The binder covers a largely helical patch of a bacterial acyl carrier protein, the small protein that holds growing fatty acid chains during their synthesis. The patch runs along the helix nearest the N-terminus and across to a second helix, and it mixes acidic and basic side chains with a little nonpolar surface.

Target sequence: MSDIASRVKAIIVDKLGVSESEVTSEASFTNDLGADSLDTVELIMEFEKEFDIQIPDDQAENIATVDQAVKYIESSKA

The binder is a nanobody of 118 residues, numbered sequentially along the chain rather than by an antibody scheme.

Starting design: QVQLQESGGGLVQAGGSLRLSCAASGTTLSSNIVGWYRQAPGKEREFVATIYRRGATAYADSVKGRFTISRDNAKNTVYLQMNSLKPEDTAVYYCAVDEYGGYGYDYWGQGTQVTVSS

Modelled complex:
């Protein structure tokens, strides 16, 4: 796996205070990791800053899991 | 004004170790994201390691298990401990700070050269 997945997981662990083992590819931010709507917005903003990308609101709506975030970021860097 | 100063680079034989330091003034590193990046001649700058605001860390796959990023809040300094060095690790190493409220990595050091001989 690329560096993107490792950095996404680290951001999630750091922001949400969850353990690294809880942050699986399929994990939902809200359903599995305890994020509220503000946490989700802040995660998107941190991803934008970390990877120097823009995530439009209509795309952000489709990013609900760790895997979805990684895939979006990978496609934006390709 | 934030200023970053890297140190600890040099020439080392393969298999050896170095510890890089990134000392900051004008900000406190304990509340910021700090990253290490490297650039070899003719290559793009690449991610090496990051320590996040609350202490979570991430590493490039090529260095995982060999490099450790850490922070000493009392000295306002971030370290990169590099073990089991390989010739492929030869590069200029930069530290960078993503200051709270900023737009990504706003501040970069001048870099320190690491050369690993075979």
């Amino acid at each position: 796996m690329s560096d993107i997945a490792s950095r996404v997981k680290a951001i999630i662990v750091d922001k949400l205070g969850v353990s690294e083992s809880e942050v699986t590819s399929e994990a939902s931010f809200t359903n599995d990791l305890g994020a509220d709507s503000l946490d989700t917005v802040e995660l998107i903003m941190e991803f934008e800053k970390e990877f120097d990308i823009q995530i439009p609101d209509d795309q952000a709506e489709n990013i609900a899991t760790v895997d979805q975030a990684v895939k979006y970021i990978e496609s934006s860097k390709a | 004004q934030v200023q970053l100063q890297e140190s600890g680079g040099g020439l080392v034989q393969a298999g050896g170790s170095l510890r890089l330091s990134c000392a900051a003034s004008g900000t406190t590193l304990s509340s910021n994201i700090v990253g290490w990046y490297r650039q070899a001649p003719g290559k793009e700058r690449e991610f090496v390691a990051t320590i996040y605001r609350r202490g979570a860390t991430a590493y490039a796959d090529s260095v995982k298990g060999r490099f450790t990023i850490s922070r000493d809040n009392a000295k306002n300094t971030v370290y990169l401990q590099m073990n089991s060095l390989k010739p492929e690790d030869t590069a200029v190493y930069y530290c960078a700070v993503d200051e709270y409220g900023g737009y990504g990595y706003d501040y970069w050091g001048q870099g320190t050269q690491v050369t690993v001989s075979s």

All structures and outcomes here are computed predictions, and none is a measurement of binding.

At the start, the binder's CDR2 loop lies against target Ala10, Ile11 and Asp14 and reaches Glu46 and Glu50. Framework residues meet target Asp3, Ser6 and Arg7, while CDR3 forms a salt bridge with target Lys49. Each mutant is made from the running best and compared with it.

## Mutant 1: T50S

Binder Thr50, in CDR2, only grazes target Glu50. T50S removes its methyl group and keeps the hydroxyl.

The mutant outperforms the starting design in silico and becomes the running best. Ser50 grazes Glu50 just as threonine does, so the contacts do not explain the gain. A smaller side chain may let its neighbors settle more comfortably.

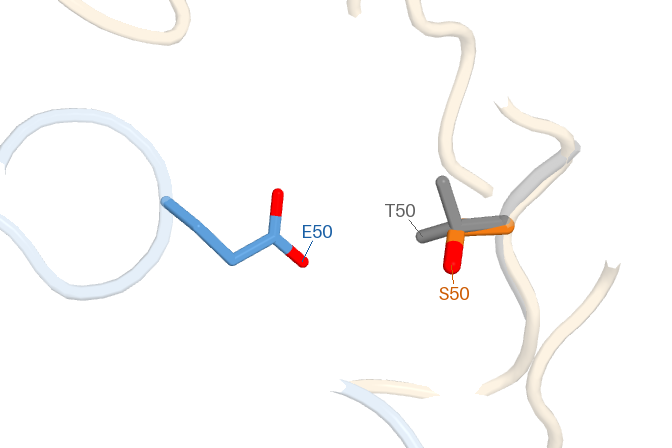
T50S beside target Glu50, with the old side chain in gray, the new one in orange and the target in blue. The close-ups each come from a single predicted structure, whose polar contacts are dashed; the text follows the consensus of the predictions, so the two can differ.

## Mutant 2: R54N

Binder Arg54, in CDR2, packs against target Asp14, makes a backbone hydrogen bond with it, and also hydrogen-bonds to the backbone of Lys15. R54N substitutes a shorter, neutral side chain.

The predicted effect is strongly negative, and the mutant has no reliable docked position. Asparagine can form hydrogen bonds, but it probably lacks the reach to cover Asp14, and it gives up a positive charge beside an acidic residue.

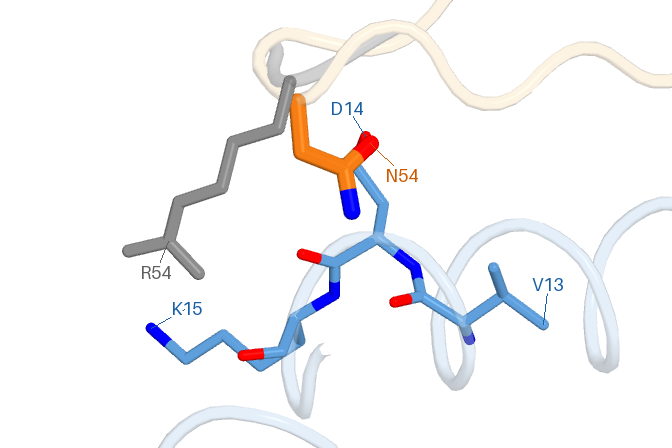
R54N, overlaid on the earlier design's pose, with target Val13, Asp14 and Lys15.

## Mutant 3: A58L

Binder Ala58, in CDR2, rests against target Ser6 and Arg7. A58L replaces its methyl with a larger, branched group.

The calculation heavily disfavors this mutation and cannot place the binder with confidence. An alanine that already touches the helix may leave no room for leucine, so extra hydrophobic bulk would push the surfaces apart.

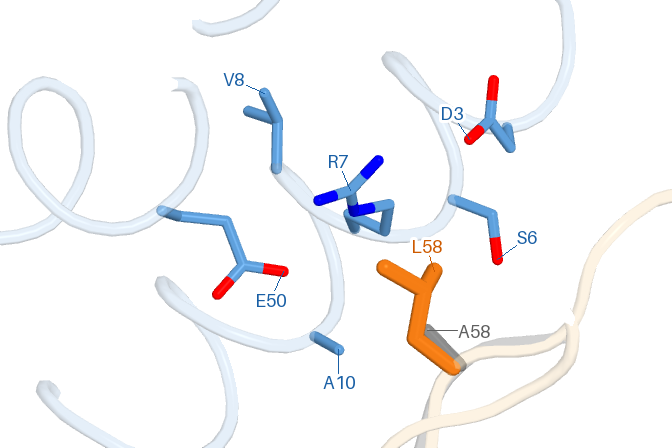
A58L, overlaid on the earlier pose, with target Asp3, Ser6, Arg7, Val8, Ala10 and Glu50.

## Mutant 4: A56G

Binder Ala56, in CDR2, packs against target Ala10, Val13 and Asp14 and makes a backbone hydrogen bond with Asp14. A56G takes away the side chain.

This is expected to hurt a great deal, and no convincing complex emerges. The methyl group likely fills a small nonpolar spot on the helix. Glycine would leave that spot empty and also make the loop more flexible.

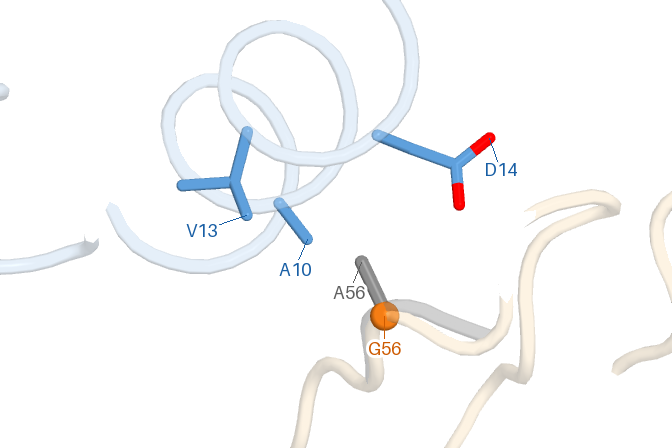
A56G, superimposed on the earlier pose, with target Ala10, Val13 and Asp14.

## Mutant 5: G55Y

Binder Gly55, in CDR2, makes a backbone hydrogen bond with target Asp14. G55Y adds an aromatic ring.

The mutant underperforms by a wide margin in silico, and its placement is uncertain. Glycine can adopt backbone angles that other residues find costly. The turn around Asp14 may need that freedom, or it may simply have no space for a ring.

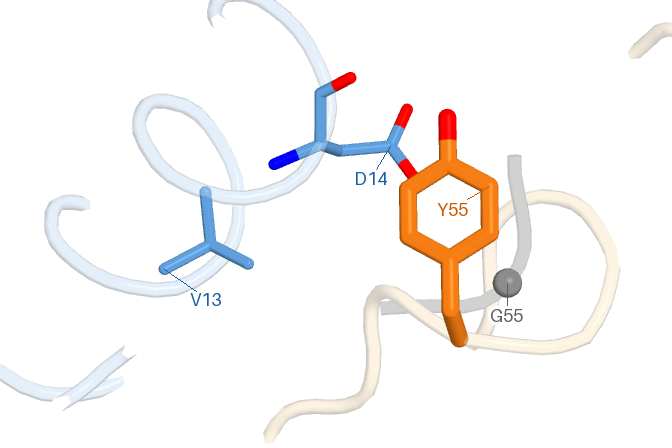
G55Y, superimposed on the earlier pose, with target Val13 and Asp14.

## Mutant 6: G55P + Y105I

G55P puts proline in place of the binder glycine that bonds to target Asp14. Y105I changes Tyr105 in CDR3, which in the running best packs against target Glu50 and hydrogen-bonds to it.

The pair is strongly disfavored by the calculation, with no dependable binding mode. Proline restricts the backbone and has no amide hydrogen to donate, while isoleucine has no hydroxyl to offer Glu50. Either change could be responsible.

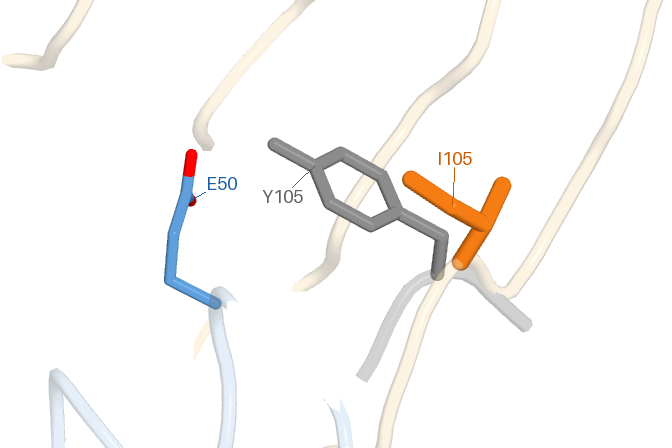
Y105I beside target Glu50.

## Mutant 7: R54P + G102V

R54P replaces the binder arginine that contacts target Asp14 and Lys15. G102V adds a branched side chain to Gly102 in CDR3, which only brushes target Lys49.

Together they have a large negative predicted effect, and the binder finds no well-defined position. Losing the arginine and a backbone donor near Asp14 is a plausible cause, consistent with R54N. The contribution of G102V cannot be separated.

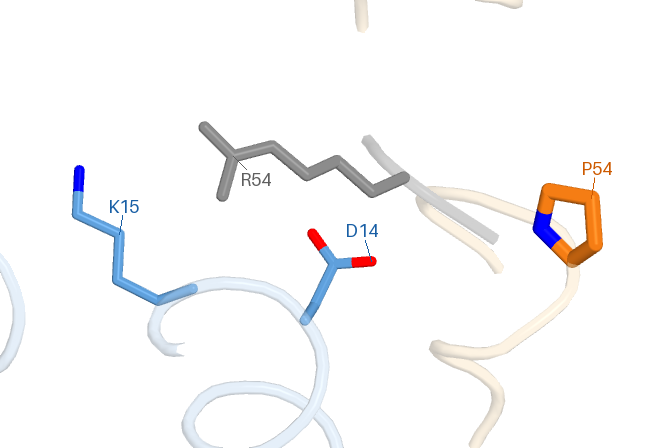
R54P, overlaid on the earlier pose, with target Asp14 and Lys15.

## Mutant 8: Y105K

Binder Tyr105 lies against target Glu50 and hydrogen-bonds to it. Y105K exchanges the ring for a flexible, positively charged chain.

The mutation is expected to hurt badly. Lys105 hydrogen-bonds to the backbone of Glu50 but no longer packs against that residue, and it sits near the like charge of target Arg7. The hydrogen bond from framework Tyr37 to Arg7 disappears.

Elsewhere, CDR3 engages target Lys49 through packing by Asp98, a backbone hydrogen bond from Gly104 and a salt bridge from Asp106. Binder Arg53 also loses its unfavorable closeness to Lys49. These gains evidently do not compensate. A charge chosen to complement one target residue must also suit that residue's neighbors.

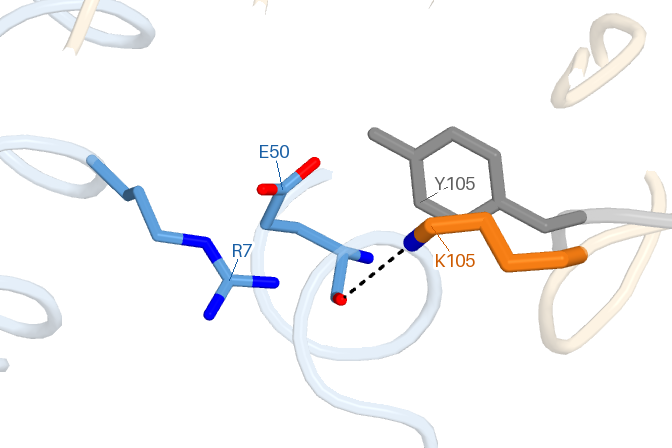
Y105K with target Arg7 and Glu50.

## Mutant 9: Y52W + R54S

Binder Tyr52, in CDR2, packs against target Ala10, Ile11, Asp14 and Glu50 and hydrogen-bonds to Glu50. Y52W enlarges its ring, while R54S shortens the residue lying over Asp14.

In silico the double mutant falls far below the running best and yields no trustworthy pose. Tryptophan may fit poorly between the helices, but replacing Arg54 could be enough to explain the result. This mutant cannot judge tryptophan alone.

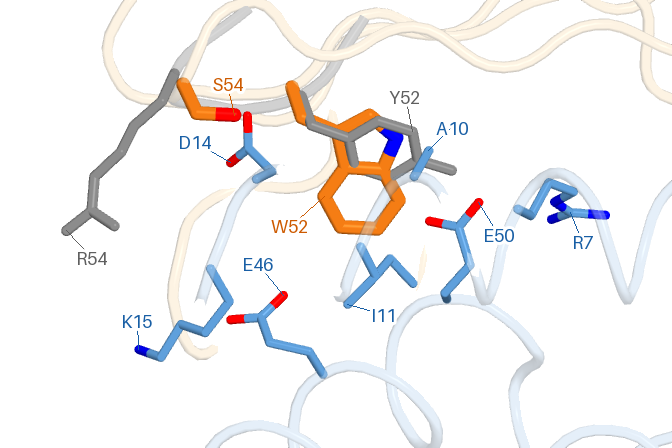
Y52W + R54S, overlaid on the earlier pose, with target Arg7, Ala10, Ile11, Asp14, Lys15, Glu46 and Glu50.

## Mutant 10: Y59R + Y105F

Y59R changes binder Tyr59, a CDR2 residue in faint contact with target Ser6. Y105F removes the hydroxyl from the binder tyrosine that bonds to and packs against target Glu50.

The predicted effect is negative. Arg59 only skims Asp3 and Ser6, and Phe105 keeps just a light touch on Glu50. Binder Asp98 is no longer close to the like charge of Glu50, but that relief is not enough. The hydroxyl may be what holds the ring against Glu50, although Y59R could share the blame.

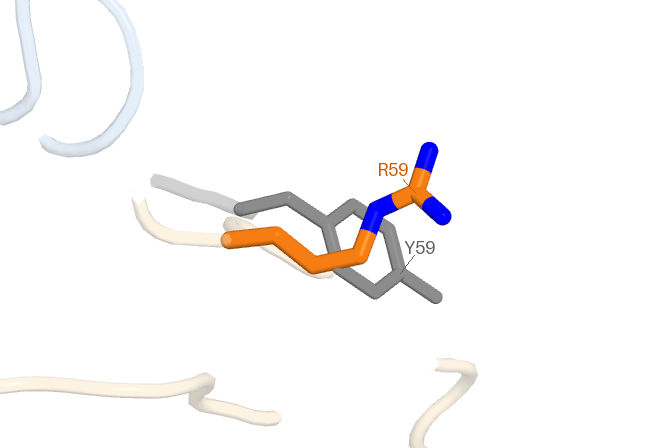
Y59R, with no target residue close enough to be drawn.

## Mutant 11: T57A + Y103N

Binder Thr57, in CDR2, makes only marginal contact with target Ala10, and Tyr103, in CDR3, has no consistent contact with the target. T57A + Y103N makes both side chains smaller.

The calculation favors this pair, and it becomes the running best, with T50S retained. Ala57 remains marginal at Ala10, Asn103 brushes target Lys49, and binder Tyr59 gains a backbone hydrogen bond with target Ser6. The loops may sit a little better, but neither mutation can be credited individually.

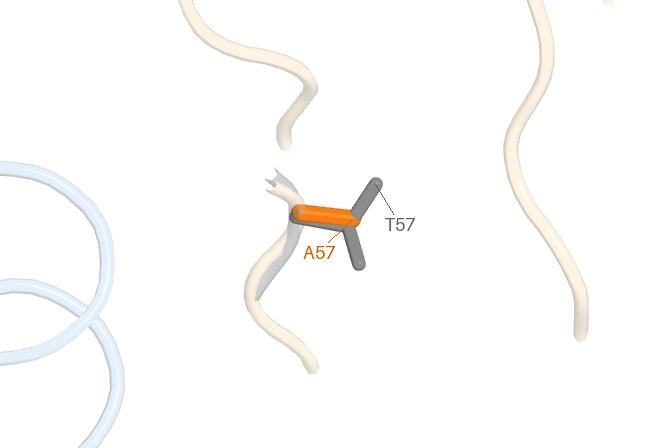
T57A, with no target residue near enough to be shown.

## Mutant 12: Y52R

Binder Tyr52 spans the two helices, from target Ala10, Ile11 and Asp14 to Glu50. Y52R places a positive charge between the acidic residues.

The mutant underperforms severely in silico, and no confident complex forms. Charge complementarity apparently cannot replace a flat ring that packs against Ala10 and Ile11.

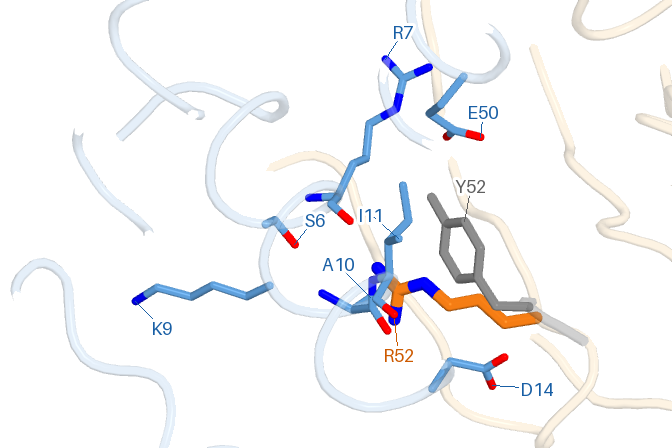
Y52R, superimposed on the earlier pose, with target Ser6, Arg7, Lys9, Ala10, Ile11, Asp14 and Glu50.

## Mutant 13: Y52E

Y52E puts a negative charge where the binder's tyrosine ring meets target Ala10, Ile11, Asp14 and Glu50.

The predicted effect is again large and negative, with the binder's position unresolved. Glutamate probably loses the ring's packing and is also repelled by Asp14 and Glu50. Since arginine fares poorly too, the sign of the charge is unlikely to be the whole explanation.

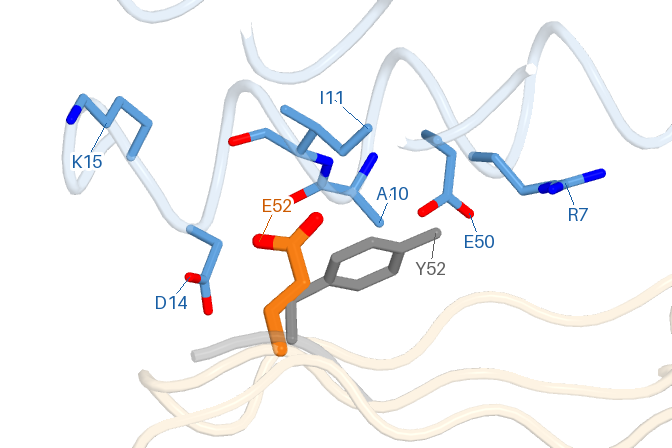
Y52E, superimposed on the earlier pose, with target Arg7, Ala10, Ile11, Asp14, Lys15 and Glu50.

## Mutant 14: Y59D

Binder Tyr59 now makes a backbone hydrogen bond with target Ser6. Y59D substitutes a short acidic side chain.

The calculation is essentially indifferent, and the running best stays as it is. Asp59 only grazes Ser6, while neighboring Ala58 gains packing against it. The changes may offset each other, and neither the ring nor the hydrogen bond at position 59 appears essential.

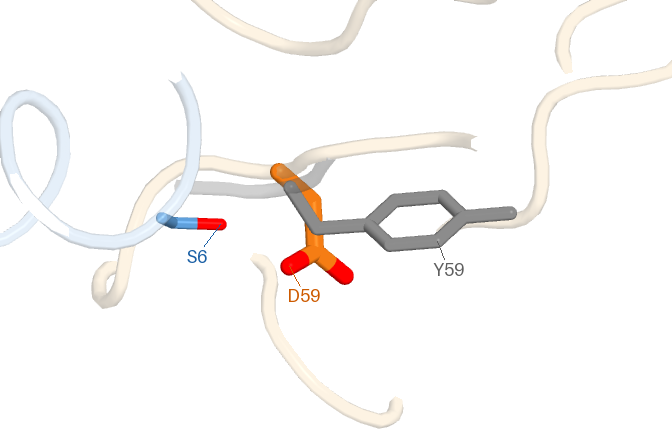
Y59D beside target Ser6.

## Mutant 15: Y52L

Binder Tyr52 combines packing on target Ala10 and Ile11 with a hydrogen bond to Glu50. Y52L offers a purely hydrophobic side chain.

Leucine is sharply disfavored by the calculation and gives no reliable docking. It is shorter than tyrosine, is not flat and cannot bond to Glu50, which suggests that hydrophobicity alone is insufficient.

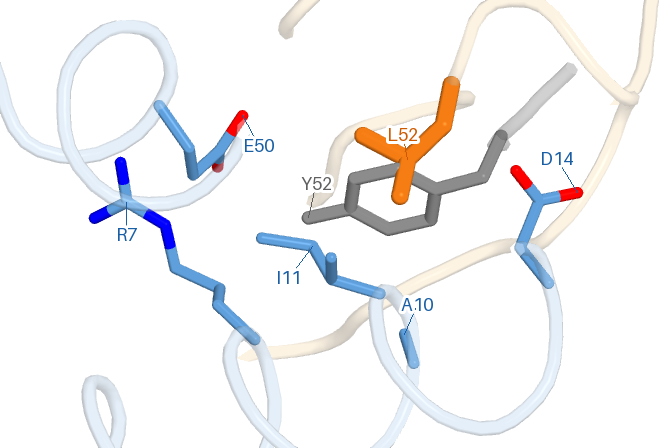
Y52L with target Arg7, Ala10, Ile11, Asp14 and Glu50.

## Mutant 16: Y52H

Y52H replaces the binder tyrosine bridging target Ala10, Ile11, Asp14 and Glu50 with a smaller ring that can also form hydrogen bonds.

The change is expected to hurt greatly, and the pose is again uncertain. Histidine is probably too short to pack on the first helix while reaching Glu50. Taken together, the variants at this position suggest a need for tyrosine's particular length, flat face and hydroxyl.

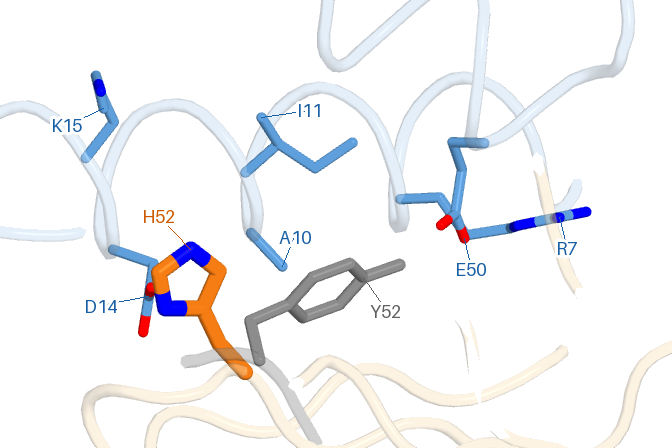
Y52H, overlaid on the earlier pose, with target Arg7, Ala10, Ile11, Asp14, Lys15 and Glu50.

## The resulting design

The overall best is mutant 11, which carries T50S + T57A + Y103N. It far outperforms the starting design in silico, and its interface is predicted with confidence.

Final design: QVQLQESGGGLVQAGGSLRLSCAASGTTLSSNIVGWYRQAPGKEREFVASIYRRGAAAYADSVKGRFTISRDNAKNTVYLQMNSLKPEDTAVYYCAVDEYGGNGYDYWGQGTQVTVSS

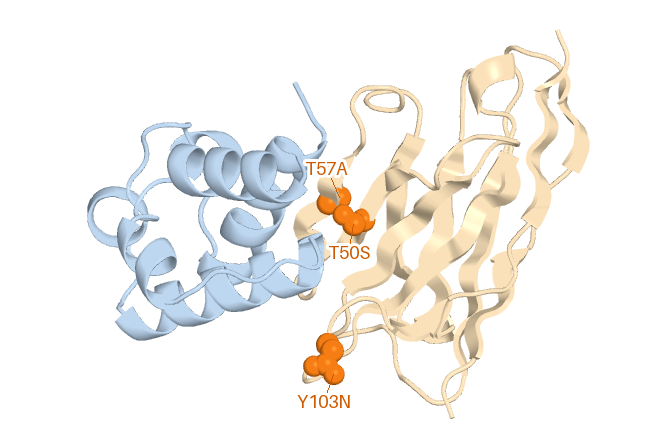
The whole final complex, with the target in pale blue, the binder in pale orange and the side chains that differ from the start as orange spheres.

## What this target wants

The predictions favor a CDR2 loop fitted closely around target Asp14, with backbone hydrogen bonds from binder residues 53 to 56. They favor tyrosine at 52 to bridge the helices, a long, positive arginine at 54, glycine at 55, and small alanines against the first helix at 56 and 58. In CDR3, tyrosine at 105 supplies both packing and a hydrogen bond to target Glu50.

Binder Arg53 forms a salt bridge with target Glu46, and framework Tyr37 and Phe47 hold target Arg7. These positions are never mutated, so their importance is untested.

The predicted gains come from smaller side chains where contact is slight or absent: serine at 50, and alanine at 57 together with asparagine at 103. Position 59 tolerates aspartate. The calculation argues against adding bulk at 55 or 58, removing the methyl at 56, shortening Arg54, and trading either Tyr52 or Tyr105 for a charge, even one that seems to complement the acidic surface.